Reading a Minibinder Interface on a SapC Family Protein, One Edit at a Time

The target is a SapC family protein from Alteromonadaceae, possibly one domain of it: MNANYVALNADIHKNKKIKEITNFEHAKNFHIASITMDEFGMASTSYPIVFLRNEDKSVSAATILGLEPEQNLFIDDAGKWTVSYIPSIVRRYPFSLVRTSPDSEEMALCVNDDKSLINDKFGIDLFKSDGSPSAQVLKVQQFLAHIHNMQYRSKDFFQLLDNIGLFSEKALEFQQDGEAKSIGGFMVIDYEKLRSLSDEDFIKLRKVDSGLECIHIHLGSLNQMQNLVRLNTIKKAK
The binder is a minibinder of 71 residues, and it starts as: DFELKKNKNGFLLIKFHNDDDDDDDDDDDFDEFFEALEEAWNDKDDEEAQKKFKEYVEKYIDFEFRRLSYR

Folding the sequences together gives this model.
């Protein structure tokens, strides 16, 4: 799916409408999806949750969606998402936030202006006649702001996990067509390190709302690695 | 904790707050987003300006995709 994001503007888009999304083709090449702490519970029902080190050395959490580059094992041939929980960064399409400066906490609301989506005739109005956002766009703004706030809060918690030394690098090893394959570049919480935390460091974790819960949800979610292998085997058996 | 607003030129913005950070320091005339947008806006036939804006958006969309190591 071709993405042509533009800044949403009350004068430019005042008479424009947006069609509802009917499939998830835009995400068919997402082999991972970043998630926030409040998504861990639902995400763990279908996905392994892992941690990734960013270029700036911060840590983010993500679901693994595929065993190959640009593979998403959770989208079928009809473009339908095949499990009940869809990560919020997938669900926000065709809207997104873009930083107005690399160091700014101000963000512009952007939309994919593809003609199949943004048009004059069909769908939901983007703006009211007085130039204010429509009710639907206001809900989108609030949804995106919530995701951003949870990303910020989640990064603080993941930095705490990193600071007390809980992460270990891991790889998923599996067999495909008689060949041994490996996926790496992610971290998991090391259970032995968790068990050996000092009382002082453990108290730091307990003080984070949902912190201990997310740690154990993450650990349990690693059992979903086998589900990825199973889905990939099914996909390869044409 | 955020502020929803529409600026003078009609663009929809969200300003986020941190209790330890002073958000007044982040409002200035030199936002890179609006500089790139203005260049693309003022010359729609300039393929380089249009490409520059698209690259800025793709780089600073508020999510990260990391490449996993596959082998």
């Amino acid at each position: 799916m071709n993405a042509n994001y533009v800044a949403l503007n009350a004068d430019i888009h005042k008479n424009k409408k947006i069609k509802e999304i009917t499939n998830f083709e835009h995400a068919k090449n997402f082999h991972i999806a970043s998630i926030t702490m409040d998504e861990f519970g639902m995400a763990s029902t279908s996905y392994p949750i892992v941690f990734l080190r960013n270029e700036d050395k911060s840590v983010s959490a993500a679901t693994i969606l595929g065993l190959e580059p640009e593979q998403n094992l959770f989208i079928d041939d009809a473009g339908k998402w095949t499990v009940s929980y869809i990560p919020s960064i997938v669900r926000r399409y065709p809207f997104s936030l873009v930083r107005t400066s690399p160091d700014s906490e101000e963000m512009a609301l952007c939309v994919n202006d593809d003609k199949s989506l943004i048009n004059d005739k069909f769908g939901i109005d983007l703006f009211k006649s007085d130039g204010s956002p429509s009710a639907q766009v206001l809900k989108v703004q609030q949804f995106l702001a919530h995701i951003h706030n949870m990303q910020y809060r989640s990064k603080d918690f993941f930095q705490l996990l990193d600071n007390i030394g809980l992460f270990s690098e891991k790889a998923l090893e599996f067999q495909q067509d008689g060949e041994a394959k490996s996926i790496g570049g992610f971290m998991v919480i090391d259970y032995e390190k968790l068990r050996s935390l000092s009382d002082e460091d453990f108290i730091k974790l307990r003080k984070v709302d949902s912190g201990l819960e997310c740690i154990h949800i993450h650990l349990g979610s690693l059992n979903q690695m086998q589900n990825l292998v199973r889905l990939n085997t099914i996909k390869k058996a044409k | 904790d955020f502020e929803l607003k529409k600026n003078k030129n009609g663009f929809l913005l969200i300003k986020f707050h941190n209790d330890d950070d002073d958000d007044d320091d982040d409002d200035d005339d030199f936002d890179e987003f609006f500089e790139a947008l203005e260049e693309a806006w003022n010359d729609k036939d300039d393929e380089e300006a249009q490409k520059k804006f698209k690259e800025y958006v793709e780089k600073y969309i508020d999510f990260e995709f990391r490449r996993l190591s596959y082998r």

The site on the target is a mostly hydrophobic face built from strands, with helices beside it and acidic residues, Glu105 and Glu106, at one edge. The binder lays its second strand along target residues Leu8, Ala10, Met107 and Leu109, and its third along Ser182 and Gly184, pairing backbone to backbone. Its first helix starts at target Thr100, with binder Phe33 set among Ala7, Val98, Ala108 and Cys110. Structures and outcomes alike are computed, not measured: a structure prediction model scores each interface, and every effect on binding is read from that score.

The first mutant carries p.Lys5Leu, p.Phe16Tyr and p.Ile61Phe. In the parent, Lys5 forms a salt bridge with target Glu106, Phe16 sits among Leu97, Met107, Ala145 and His148, and Ile61 rests on Tyr5, Ser96 and Val98. The combination is computed to be strongly unfavorable, and the parent stays. The model finds no reliable placement for the mutant, so there are no new contacts to read. Losing the positive charge opposite Glu106 may contribute, but three edits are mixed here.

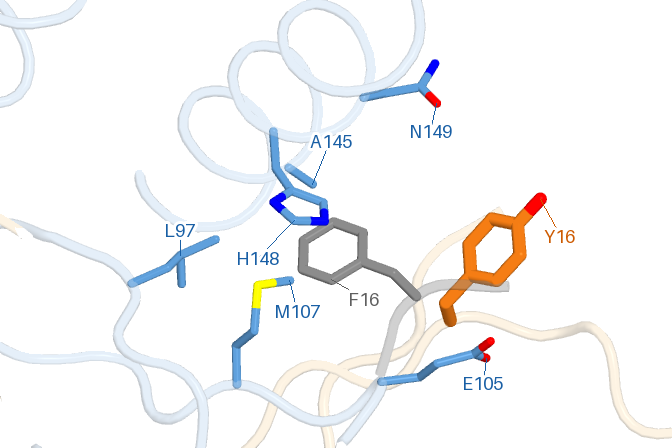
Close-up of p.Phe16Tyr, with the old side chain in gray, the new one in orange and target residues Leu97, Glu105, Met107, Ala145, His148 and Asn149 in blue. Dashes in these pictures mark polar contacts in a single prediction; the text counts only contacts that most of the models share.

Next come p.Gly10Glu, p.Lys15Phe and p.Phe63Arg. Gly10 pairs through its backbone with target Ala10, Lys15 lightly meets Glu105 and Glu106, and Phe63 lies against Ile89 and Arg92. By the model, this mutant is far less likely to bind, and the parent is kept. Again no dependable pose emerges. Charge offers a possible reason, since Arg63 would bring a positive group near target Arg92, but no single edit can be blamed.

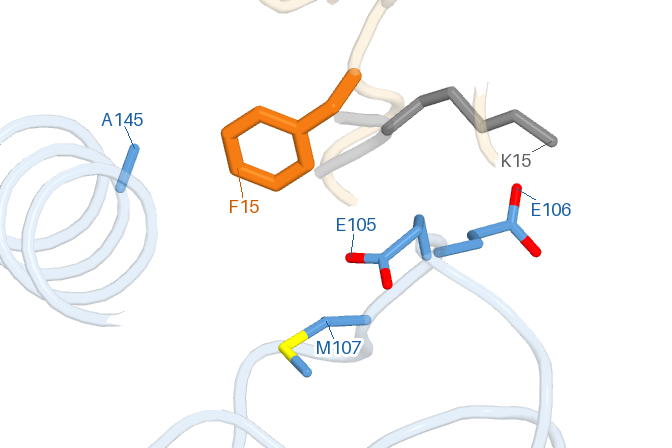
Close-up of p.Lys15Phe, laid onto the earlier design's pose, with target residues Glu105, Glu106, Met107 and Ala145.

Now a single edit, p.Arg67Glu, in the loop before the third strand, where Arg67 only grazes target His31. The predicted effect is close to nil, and the parent is unchanged. Glu67 grazes His31 too, while nearby Tyr70 trades its packing on that histidine for a hydrogen bond. A side chain this lightly engaged can probably reverse its charge at little cost.

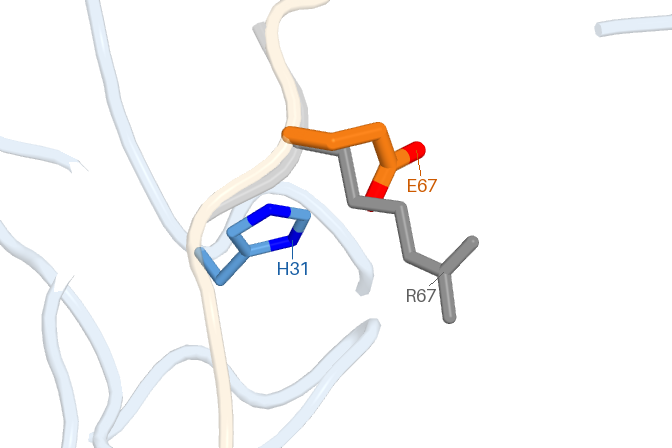
Close-up of p.Arg67Glu, with target residue His31.

The next mutant pairs p.Leu4Phe with p.Asn9His. Leu4, on the first strand, rests on target Gln141, and binder Asn9 uses its backbone to hydrogen-bond the target's own Asn9. The mutant is predicted to bind about as well as the parent, which stays in place. Phe4 spreads onto Gln142 and Ala145 as well, and His9 keeps the backbone bond, which presumably depends little on the side chain. Why the wider contact brings no gain is not explained by the contacts.

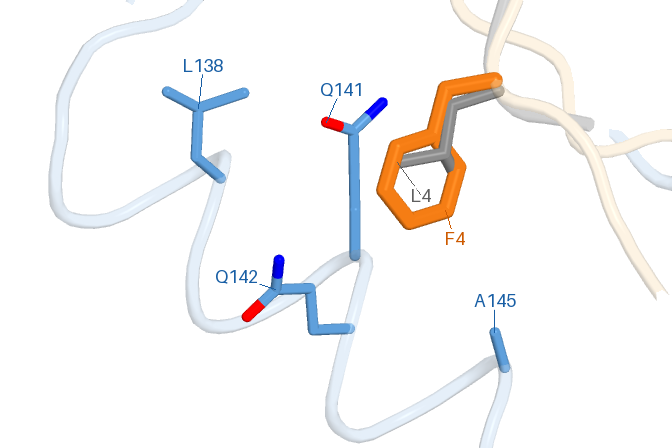
Close-up of p.Leu4Phe, with target residues Leu138, Gln141, Gln142 and Ala145.

Then p.Phe11Leu, p.Asp62Phe and p.Ser69Gln go in together. Phe11 covers Ala7 and Asn9 of the target, Asp62 hydrogen-bonds His148 and pairs by backbone with Leu97, and Ser69 pairs with Gly184. A large predicted loss follows, and the parent remains. The mutant has no trustworthy pose. Phenylalanine cannot replace the hydrogen bond from Asp62 to His148, which may be part of the cost, though the edits are not separated.

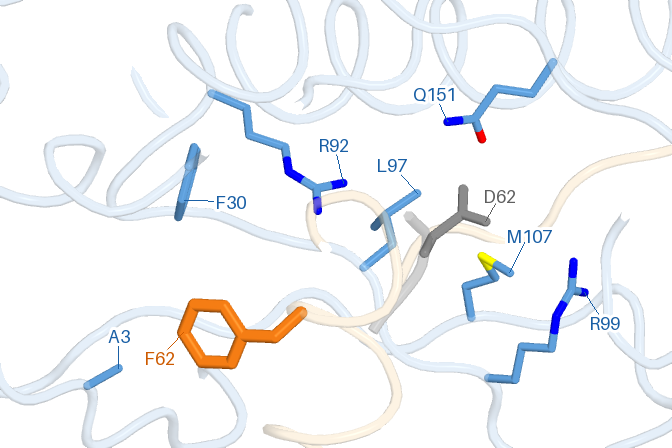
Close-up of p.Asp62Phe, laid onto the earlier design's pose, with target residues Ala3, Phe30, Arg92, Leu97, Arg99, Met107 and Gln151.

Another triple follows: p.Leu13Phe, p.Ile61Asn and p.Ser69Thr. Leu13 lies against target Glu106 and Ala108, Ile61 against Tyr5, Ser96 and Val98, and Ser69 against Gly184. This mutant is predicted to bind more weakly, so the parent holds. Its pose is too uncertain to list contacts. Polar Asn61 may suit the surroundings of Tyr5 and Val98 less well than isoleucine does, but the other two edits could matter as much.

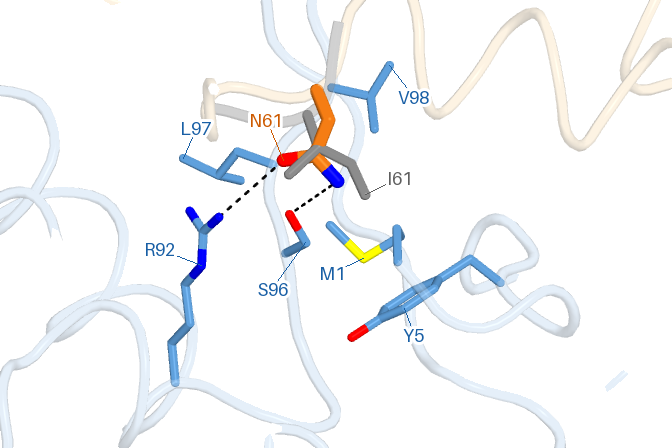
Close-up of p.Ile61Asn, with target residues Met1, Tyr5, Arg92, Ser96, Leu97 and Val98.

The single edit p.Phe33Val goes to the start of the first helix, where Phe33 touches Ala7, Val98, Thr100, Ala108 and Cys110 of the target. It is computed to be unfavorable, and the parent stays. The pose shifts: Val33 has no steady contact, and neighboring Glu32 loses Thr100 and Pro102, although Phe53 gains Val6 and Ala7. Valine probably offers too little hydrophobic surface here.

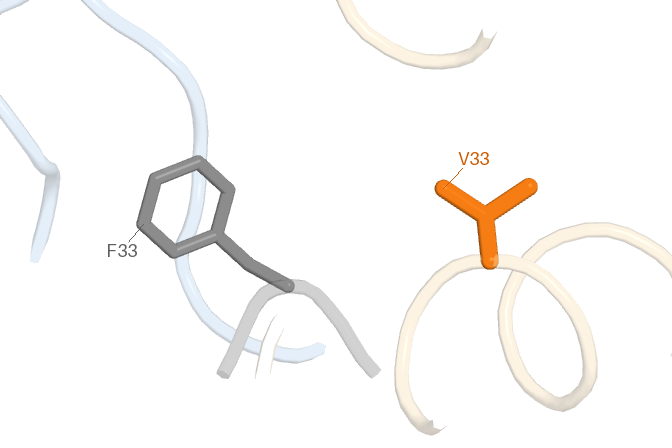
Close-up of p.Phe33Val, with the old binder laid onto the new pose and no target residue close enough to be drawn.

On the second helix, p.Val57Met replaces a valine that sits against target Tyr5. The model calls the mutant less likely to bind, and the parent is retained. With no confident placement of Met57, the contacts do not explain the loss. Both residues are hydrophobic, so hydrophobicity alone is not the answer.

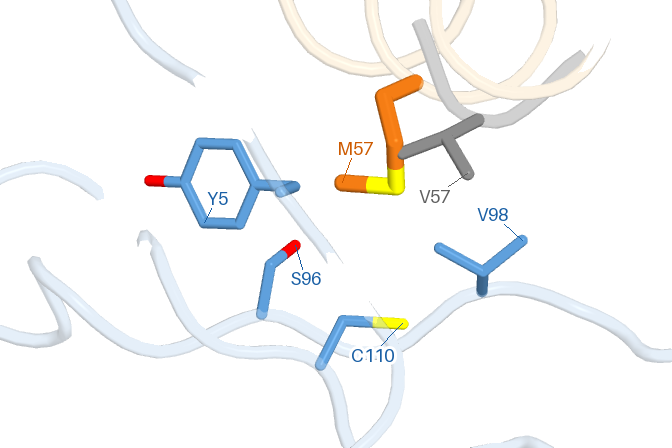
Close-up of p.Val57Met, with target residues Tyr5, Ser96, Val98 and Cys110.

The next mutant combines p.Lys6Thr, p.Gly10Leu and p.Ser69Asn. The side chain of Lys6 hydrogen-bonds the backbone of target Gly131, while Gly10 and Ser69 pair by backbone with Ala10 and Gly184. A predicted loss results, and the parent is not replaced. Leu10 and Asn69 both keep their backbone bonds, and Leu10 even adds contact with Ala10, but Thr6 has no steady partner. The shorter threonine may simply fail to reach, though the trial does not isolate it.

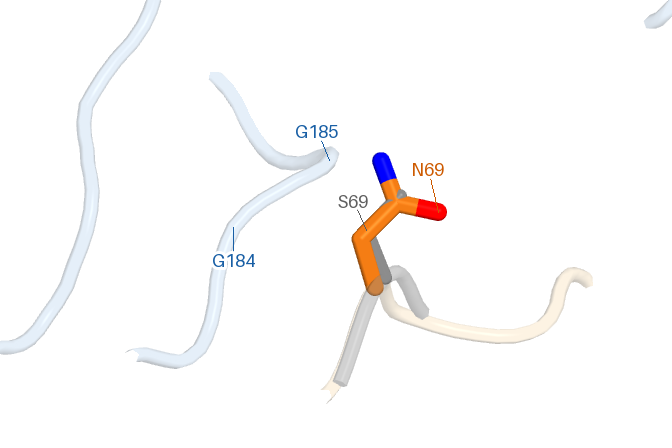
Close-up of p.Ser69Asn, with target residues Gly184 and Gly185.

Position 33 returns with p.Phe33Tyr, again replacing the phenylalanine set among Ala7, Val98, Ala108 and Cys110. This mutant, too, is predicted to bind more weakly, and the parent stands. Tyr33 meets only Thr100, and lightly, while Asp31 and Glu32 lose their contacts with that same threonine. The added hydroxyl is probably a poor match for such hydrophobic neighbors.

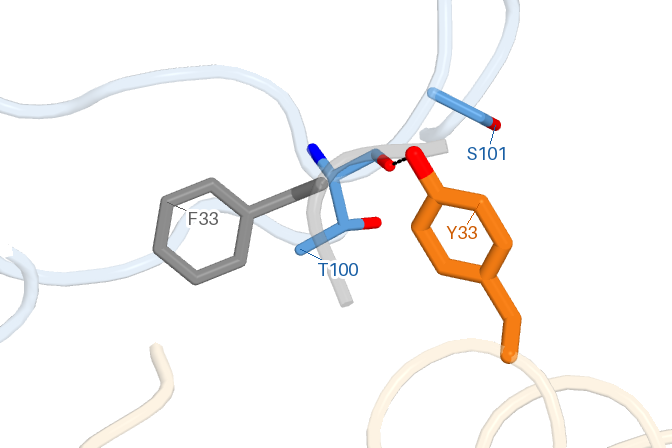
Close-up of p.Phe33Tyr, with the old binder laid onto the new pose and target residues Thr100 and Ser101.

In the loop ahead of the third strand, p.Arg66Asp removes an arginine that lies on target Leu52. The edit is computed to be favorable, and this mutant becomes the parent. Asp66 makes light contact with His31, Ile32, Arg53 and Asn54, and Leu68 now reaches His31. A negative charge near target Arg53, in place of a positive one, is a likely reason.

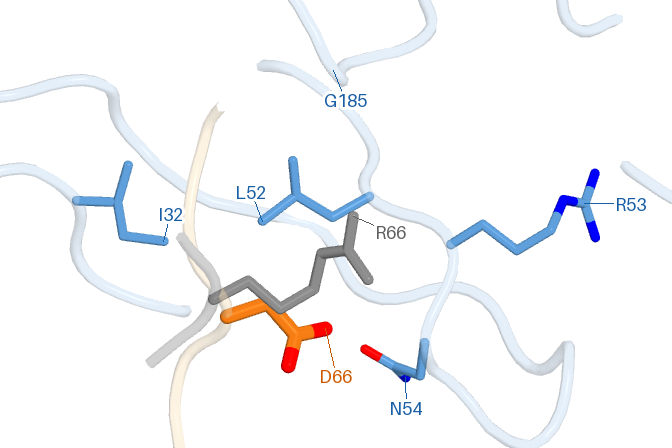
Close-up of p.Arg66Asp, with target residues Ile32, Leu52, Arg53, Asn54 and Gly185.

On this new parent, p.Phe16Glu and p.Tyr60Phe are tried together. Phe16 still fills the space among Leu97, Met107, Ala145 and His148, and Tyr60 pairs by backbone with Arg99 and rests on Pro102. The mutant is far less likely to bind, by the model, and the parent is kept. No reliable pose is found. Glu16 would place a charge among hydrophobic residues and near target Glu105, a plausible problem, but Tyr60 changes at the same time.

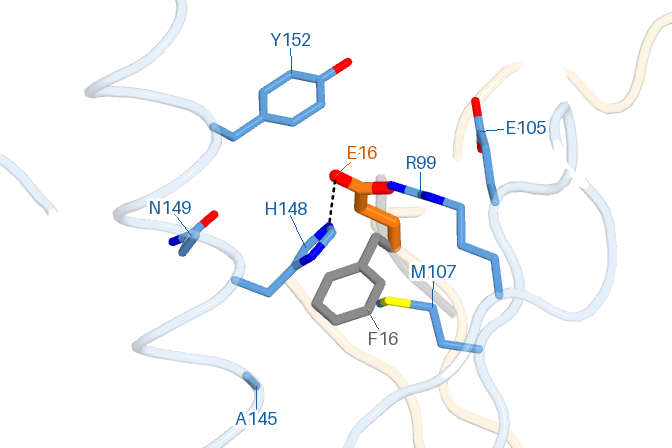
Close-up of p.Phe16Glu, with target residues Arg99, Glu105, Met107, Ala145, His148, Asn149 and Tyr152.

Two edits on the first helix follow, p.Leu37Gln and p.Trp41Gln. Leu37 scarcely meets target Ala7, and Trp41 lies on Ile12. The pair brings a predicted gain and becomes the parent. The side chain of Gln37 now hydrogen-bonds the backbone of Ala7, while Gln41 only skims Val6. That new bond is a likely contributor, but the two edits are never tested apart.

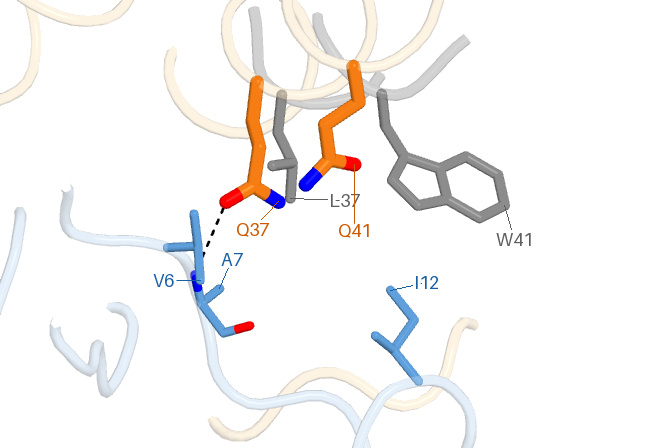
Close-up of p.Leu37Gln and p.Trp41Gln, with target residues Val6, Ala7 and Ile12.

The next mutant holds p.Leu13Ala, p.Tyr60Thr and p.Asp66Phe. Leu13 contacts Glu106 and Ala108, Tyr60 contacts Arg99 and Pro102, and Asp66 now rests on Leu52. Binding is predicted to be much weaker, and the parent remains. Phe66 does gain Ile32 and Ser60, yet Ala13 and Thr60 keep only faint contacts. The smaller side chains at 13 and 60 may cost more than Phe66 adds, although the shares cannot be divided.

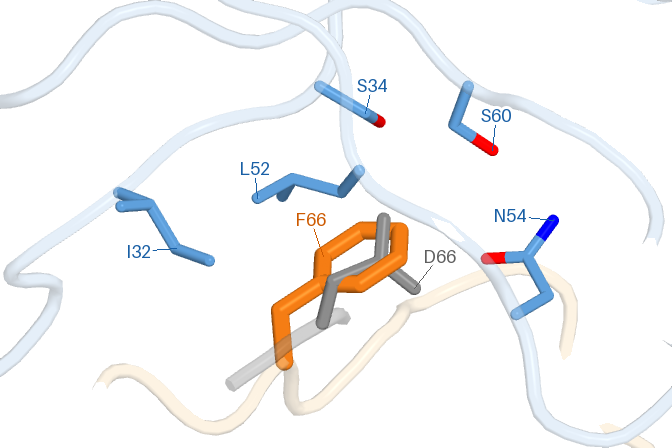
Close-up of p.Asp66Phe, with target residues Ile32, Ser34, Leu52, Asn54 and Ser60.

Alone this time, p.Leu13Met changes the same strand residue, which touches Glu106 and Ala108. The result is a near tie, and the parent is not displaced. Met13 keeps both contacts, adds Thr100, and hydrogen-bonds Gln141 through its backbone. Methionine and leucine are both sizable and hydrophobic, which probably explains the tolerance.

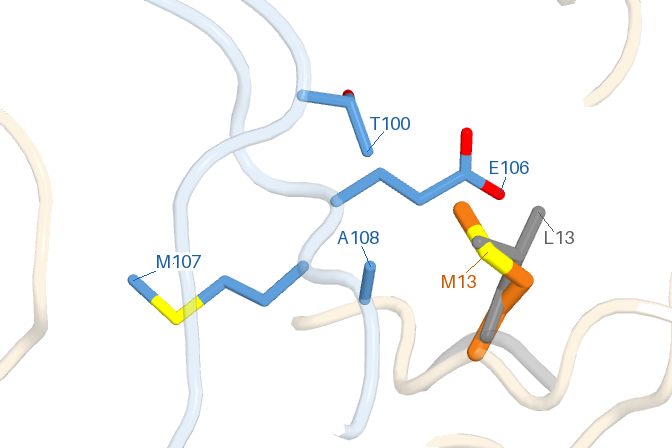
Close-up of p.Leu13Met, with target residues Thr100, Glu106, Met107 and Ala108.

Then come p.Glu64Lys, p.Arg67Glu and p.Ser69Ala. Glu64 hydrogen-bonds Ser34 by its backbone, Arg67 lightly touches Ile32, Leu52 and Gly185, and Ser69 pairs with Gly184. The mutant is predicted to bind more tightly, and it becomes the parent. Lys64 and Ala69 keep their backbone bonds, Glu67 hydrogen-bonds His31, and Phe63 gains Ser34 and Ile35. The Glu67 bond may help, but the same edit alone was neutral in the starting design, so the source of the gain stays open.

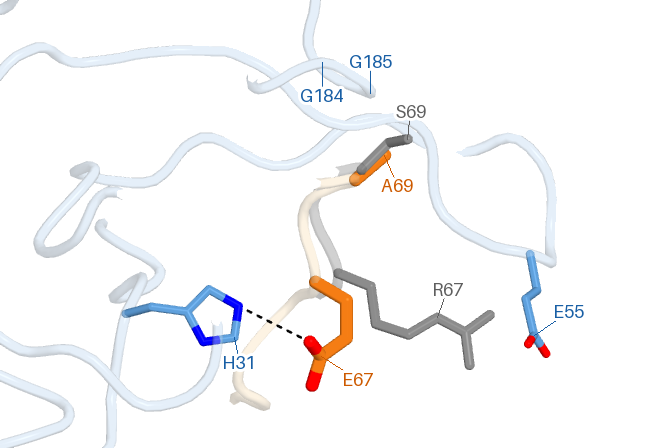
Close-up of p.Ser69Ala and p.Arg67Glu, with target residues His31, Glu55, Gly184 and Gly185.

That mutant is the best of the series, with six changes from the start and a much stronger predicted interface: DFELKKNKNGFLLIKFHNDDDDDDDDDDDFDEFFEAQEEAQNDKDDEEAQKKFKEYVEKYIDFKFDELAYR

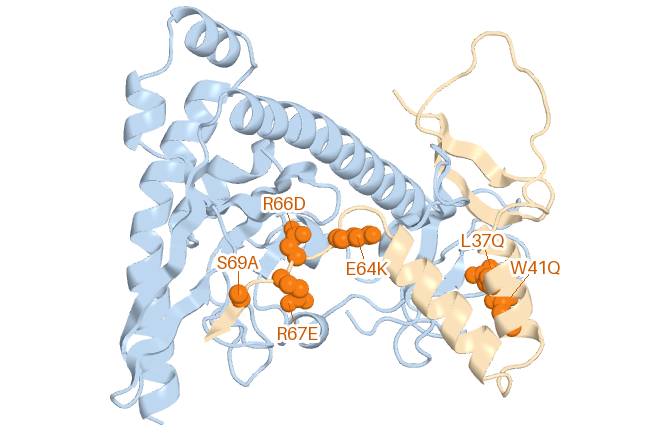
The whole final complex, with the target in pale blue, the binder in pale orange and the side chains that differ from the start as orange spheres.

So what does this target want from a binder? The predictions favor a hydrophobic core held in place by backbone pairing. The clearest case is position 33, where phenylalanine does better than either smaller valine or more polar tyrosine. Position 13 accepts leucine or methionine; phenylalanine and alanine appear there only in losing combinations. Position 57 prefers valine to methionine, for reasons the contacts leave open. Phe16, Ile61 and Asp62 all sit in rich contact, and every mutant that changes them does worse, but always alongside other edits, so keeping them is a cautious choice.

Around the edges, charge and polarity matter more. Lys5 and Lys6 are worth keeping, one for Glu106 and the other for the backbone of Gly131, though neither was tested alone. Aspartate is favored over arginine at 66, near target Arg53. Glutamine at 37 offers a hydrogen bond to Ala7, with credit shared with the edit at 41. At 69, what persists in the best design is the backbone bond to Gly184, and a small alanine is compatible with it. What the predictions advise against is trimming or adding polarity to Phe33, and, less certainly, placing acidic groups near Glu105 or giving up the lysines that face the target's acidic edge.